# Changing a minibinder against a caspase p20 domain

The target, a caspase family p20 domain-containing protein from Euarchontoglires: MENTENSVDAKSIKNLETKVIHGSKSMDSGIFLDNRYKMDYPEMGLCIVINNKNFHKSTGMAPRLGTDVDAASIRETFMNLKYEVRNKNDLSCEEIMNLMYSVSKEDHSKRSSFVCVILSHGEEGKIFGTNGPVDLKRLTKFFRGDLCRSLTGKPKLFIIQVVHN

The starting 74-residue minibinder: MSKFVIIIFGDSKLLTFKFDFDNGKVTFSFDTSDDDDDDDDDREEIEFDLDNEDMSFSDRLASIIKLAMEFIIR

The site combined a target strand, K156 to V163, with neighboring helices and loops. Binder F9 lay against target K156, which also formed a salt bridge with binder D11. The binder's helix presented F57, L61, I65, M69 and I72 to a largely hydrophobic surface that included target I74, F78, L81, Y83 and L157.

All structures and binding effects here were predicted by computer, not measured in a laboratory. Each design was built on, and compared with, the best one so far, called the baseline.

## I8→W, D11→Q and R74→T

Binder I8 grazed target K156 and L157, and R74 grazed target I21. Binder D11 bonded to target K156 and the G153 backbone. The combination was predicted to be strongly deleterious, and no reliable pose emerged. Losing the salt bridge may have mattered, though the changes could not be separated.

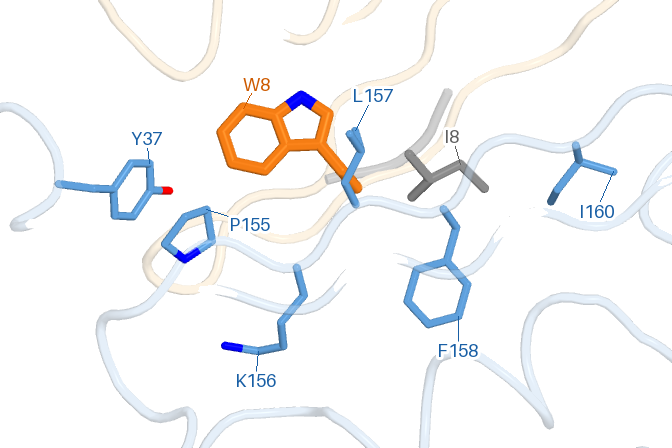
I8→W overlaid near target K156, L157 and F158, with the old side chain gray, the new one orange and target residues blue. In every panel, a dashed line is a polar contact in that particular model; the discussion ignores those that don't recur across predictions.

## S58→A

S58, in the binder's helix, had no stable target contact. Removing its hydroxyl was predicted to be deleterious and left the pose uncertain. The contacts did not explain why.

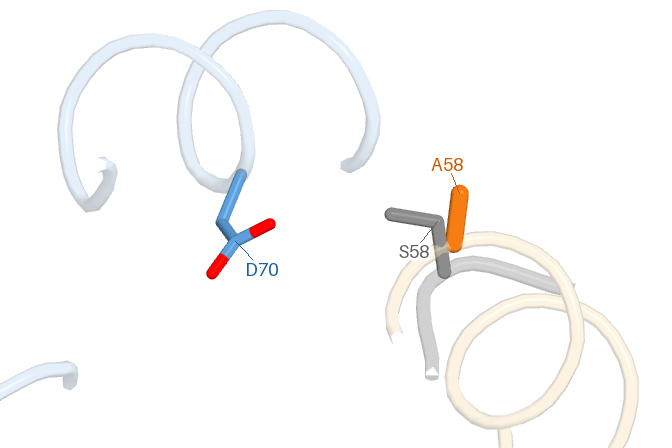
S58→A overlaid beside target D70.

## M1→Y, F4→M and I6→V

These residues at the binder's start lightly touched the target: M1 at V163 and H164, F4 at I160 and Q161, and I6 at F158 and I159. The predicted effect was deleterious, with no dependable pose. Reshaping them together may have disturbed the fit between strands.

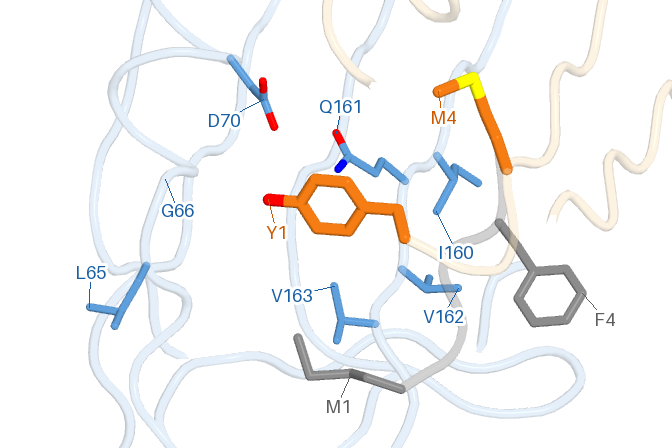
M1→Y and F4→M overlaid along target I160 to V163.

## E47→T

E47, on the binder's fourth strand, made no lasting target contact. The change was predicted to be neutral and was not kept. Threonine likewise found no partner, consistent with a position outside the interface, although binder F30 picked up target I31.

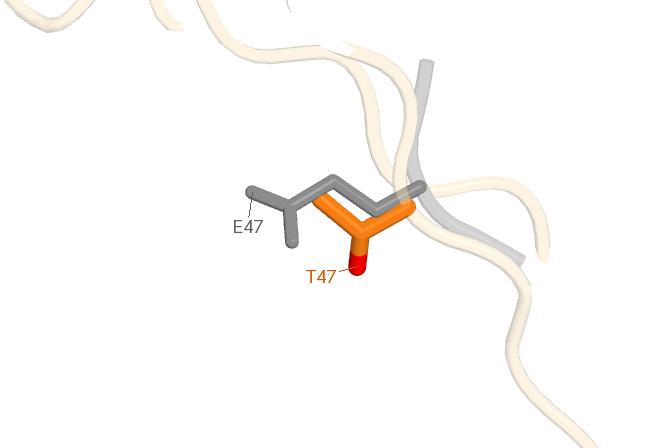
E47→T, with no target residue close enough to draw.

## I72→F and I73→M

At the end of the binder's helix, I72 rested on target P155 and L157, and I73 on target M39. This pair was predicted to be deleterious. The binder could not be placed reliably, perhaps because a ring or a longer chain fitted poorly where branched side chains had sat.

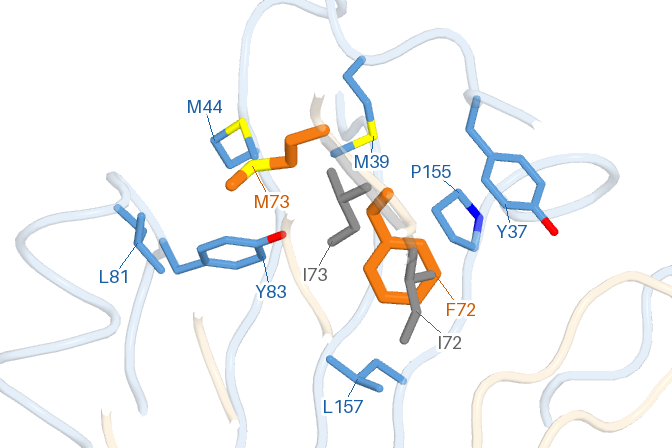
I72→F and I73→M near target M39, P155 and L157.

## F9→E, S33→G and F71→E

Binder F9 leaned on target K156, loop residue S33 had no steady partner, and F71 brushed target V20 and F32. The design was predicted to be strongly deleterious and yielded no credible pose. Charge near those hydrophobic target residues was one possible cause among several.

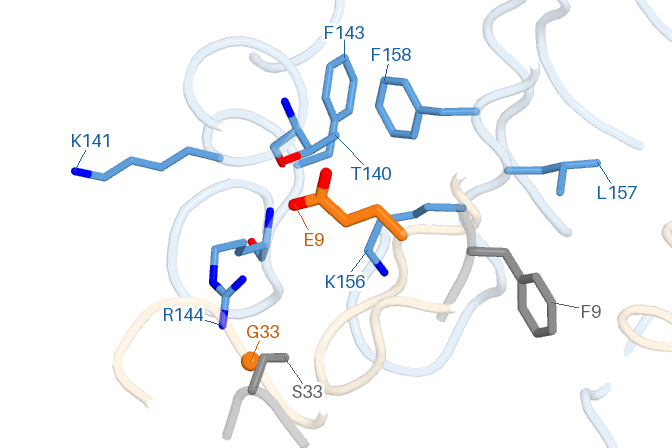
F9→E and S33→G in overlay, with target R144, K156 and L157.

## F57→M

F57, in the binder's helix, lay against target Q161. Methionine was predicted to be neutral, so the baseline stood. The pose shifted, M57 only skimmed target D70 and Q161, and binder L61 gained target D70. The aromatic ring seemed dispensable.

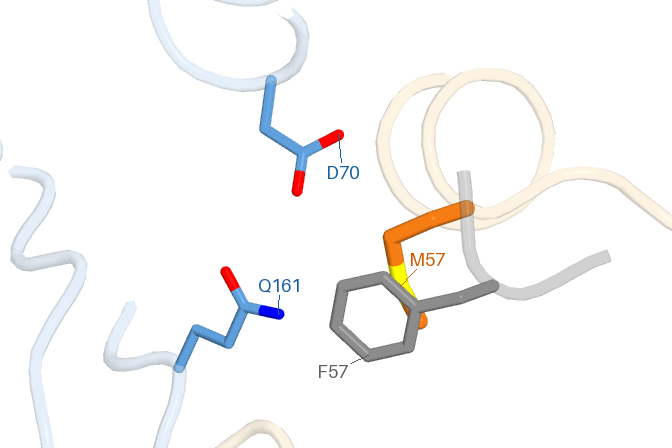
F57→M beside target D70 and Q161.

## S2→Y

Binder S2 made glancing contact with target V162 and V163. Tyrosine was predicted to be deleterious. No trustworthy pose resulted, possibly because this end of the strand lacked room for a ring.

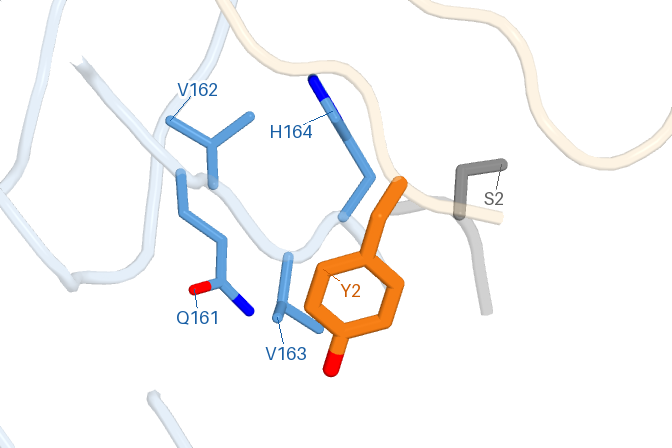
S2→Y overlaid near target V162, V163 and H164.

## F57→W and F71→K

Binder F57 contacted target Q161, while F71 lightly met target V20 and F32. Together the changes were predicted to be strongly deleterious, leaving the pose unresolved. Both failed designs that altered F71 had put a charge there, suggesting a hydrophobic preference, but tryptophan's bulk could also have been responsible.

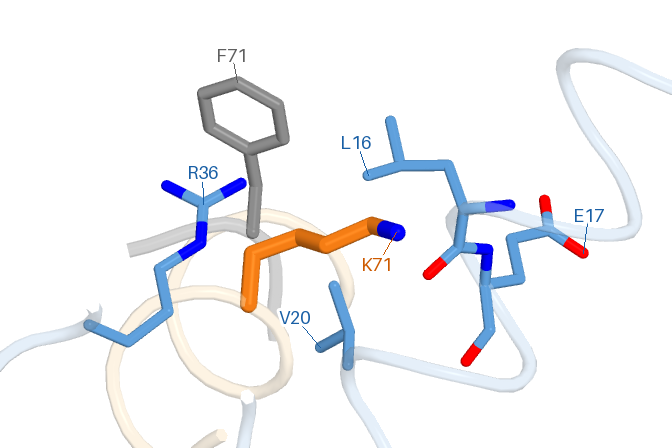
F71→K overlaid near target L16, E17, V20 and R36.

## K3→E

K3, on the binder's first strand, just reached target V162. Reversing its charge was predicted to be beneficial, and this design became the baseline. E3 lightly touched target Q161, V162 and V163, and binder F17 gained target L16. No new salt bridge accounted for the improvement; the binder may simply have seated better.

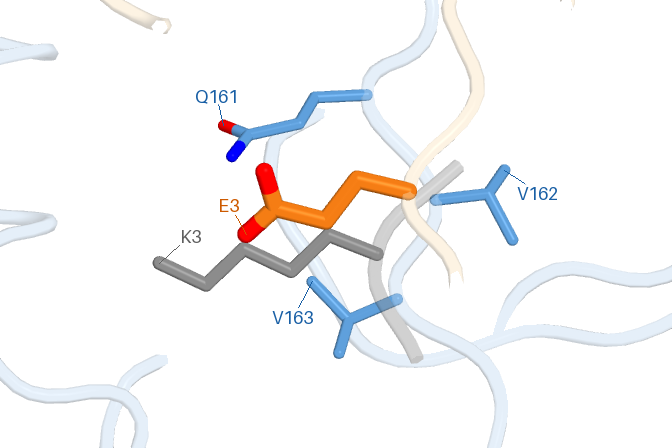
K3→E alongside target Q161, V162 and V163.

## L67→Q and M69→Q

On the binder's helix, L67 met target I13, and M69 nestled against target F78, L81 and Y83. Glutamine at both was predicted to be deleterious. The binder moved: Q67 had no steady partner, Q69 hydrogen-bonded to the backbone of target I31 and F32, and binder F17 and F28 lost target V20. The polar bonds apparently could not replace hydrophobic packing.

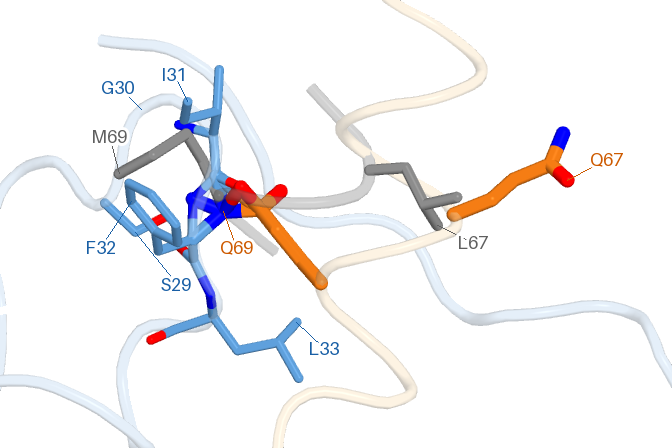
L67→Q and M69→Q with target I31, F32 and L33.

## M1→G

In this baseline, binder M1 lay against target V163. Removing its side chain was predicted to be strongly deleterious. G1 formed a backbone hydrogen bond with target H164, but the pose shifted, separating binder F17 and F28 from target V20, and F48 from target L16. Methionine may have anchored the strand's end.

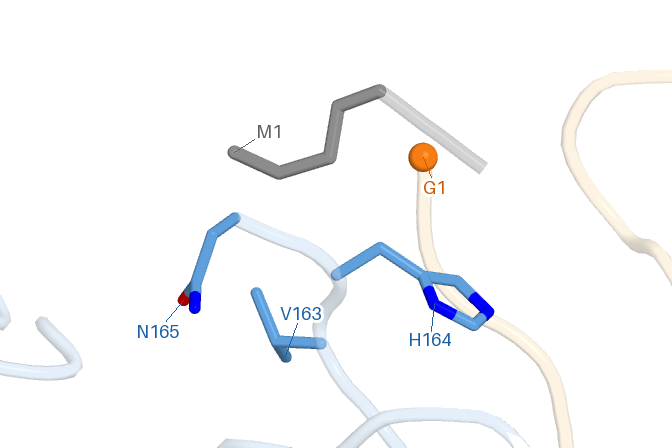
M1→G near target V163, H164 and N165.

## F19→L, R43→N and S58→R

Binder F19 contacted target L16, R43 had no steady partner, and S58 now hydrogen-bonded to target D70. The predicted outcome was deleterious. In a shifted pose, L19 and N43 lacked stable contacts, and R58 only brushed target S73 rather than pairing with D70. Either the lost packing or the lost bond could have contributed.

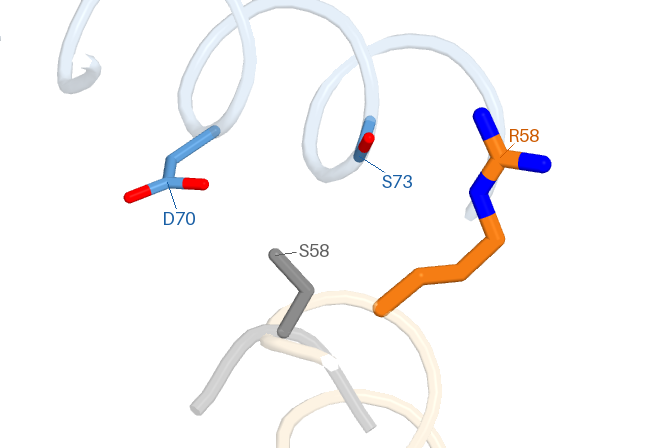
S58→R near target D70 and S73.

## V5→L, G10→E and A68→L

Binder V5 grazed target I159 and I160, G10 shared a backbone hydrogen bond with target K156, and A68 sat against target L157. Enlarging all three was predicted to be deleterious. L5 bonded to the target I160 backbone and E10 to target Y37, but L68 lost its contact, as did binder F17 with target L16 and V20. Added bulk may have displaced the binder.

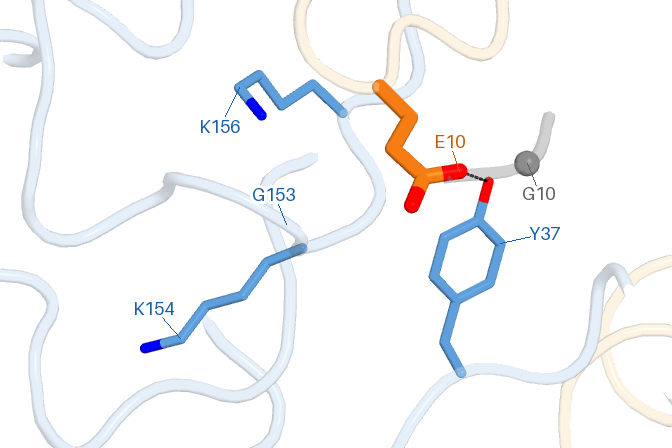
G10→E with target Y37, G153 and K156.

## F9→D

Binder F9 now rested on target L157. Aspartate was predicted to be beneficial and joined E3 in the baseline. As the pose adjusted, D9 made a backbone hydrogen bond with target K156, binder D11 bonded to the target G145 backbone, and binder K13 reached target N35. A small acidic residue may have suited this basic neighborhood, which also cautioned against blaming F9→E for the earlier failure.

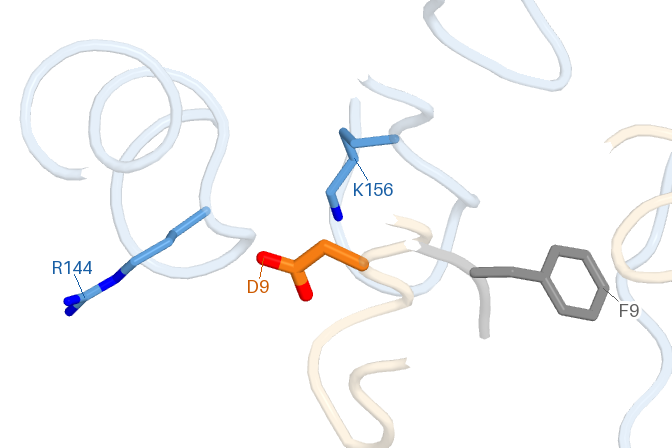
F9→D near target R144 and K156.

## F57→S and R74→N

Binder F57 lay on target D70 and Q161, and the backbone of R74 hydrogen-bonded to target R36. These changes were predicted to be beneficial, and both were carried forward. S57 hydrogen-bonded to target D70, N74 kept the backbone bond, and binder L61 gained target D70. A hydroxyl plausibly suited that carboxylate, while removing arginine may have eased repulsion from target R36; neither change was tested alone.

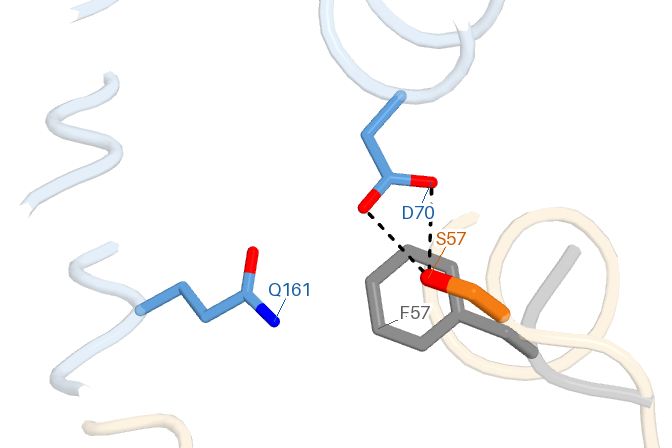
F57→S beside target D70 and Q161.

## E45→S, A62→V and S63→F

Binder E45 and A62 had no stable partners, while S63 touched target I13. The set was predicted to be beneficial and was retained. F63 spread across target S12, I13 and L16, V62 brushed target S73 and T77, and S45 brushed target M27. Binder L15 and F28 gained target L33, though N74 lost its bond to target R36. Broader hydrophobic coverage was a likely reason, but no single change could be credited.

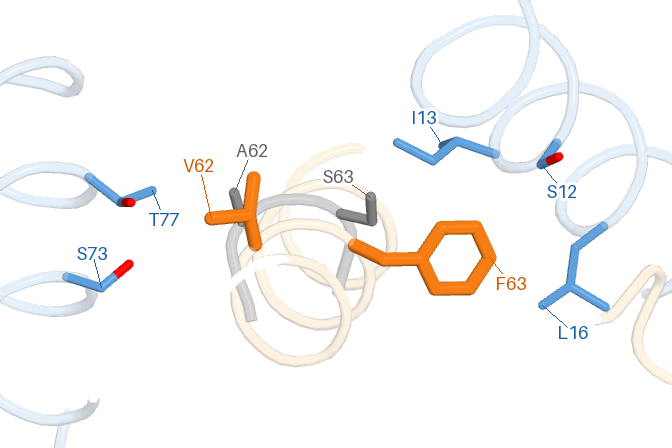
A62→V and S63→F with target S12, I13, L16, S73 and T77.

## The resulting binder

The best design overall carried K3→E, F9→D, E45→S, F57→S, A62→V, S63→F and R74→N. It had a confidently modelled interface and was predicted to be far better than the start.

Its sequence: MSEFVIIIDGDSKLLTFKFDFDNGKVTFSFDTSDDDDDDDDDRESIEFDLDNEDMSSSDRLVFIIKLAMEFIIN

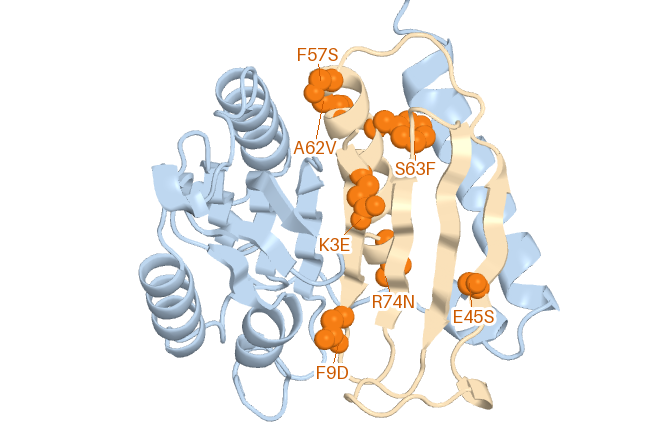
The final complex, with the target pale blue, the binder pale orange and changed side chains as orange spheres.

## What this target wants

The predictions favored a binder strand pairing through its backbone with target K156 to H164. They preferred methionine at binder position 1, serine at 2, glutamate at 3 and aspartate at 9, with D11 forming a salt bridge to target K156.

They also favored broad hydrophobic packing. Binder F17, F19, F28, F48 and F63 covered the target helix around L16 and V20, while L61, I65, M69 and I72 met target I74, F78, Y83 and L157. Near target D70, serines at binder positions 57 and 58 were favored.

The clearest things to avoid, by these predictions, were glycine at binder position 1, tyrosine at 2 and alanine at 58. Less certainly, because the changes came in groups, they disfavored glutamine at 67 and 69, charge at 71, and extra bulk at 8, 10, 68 and 72.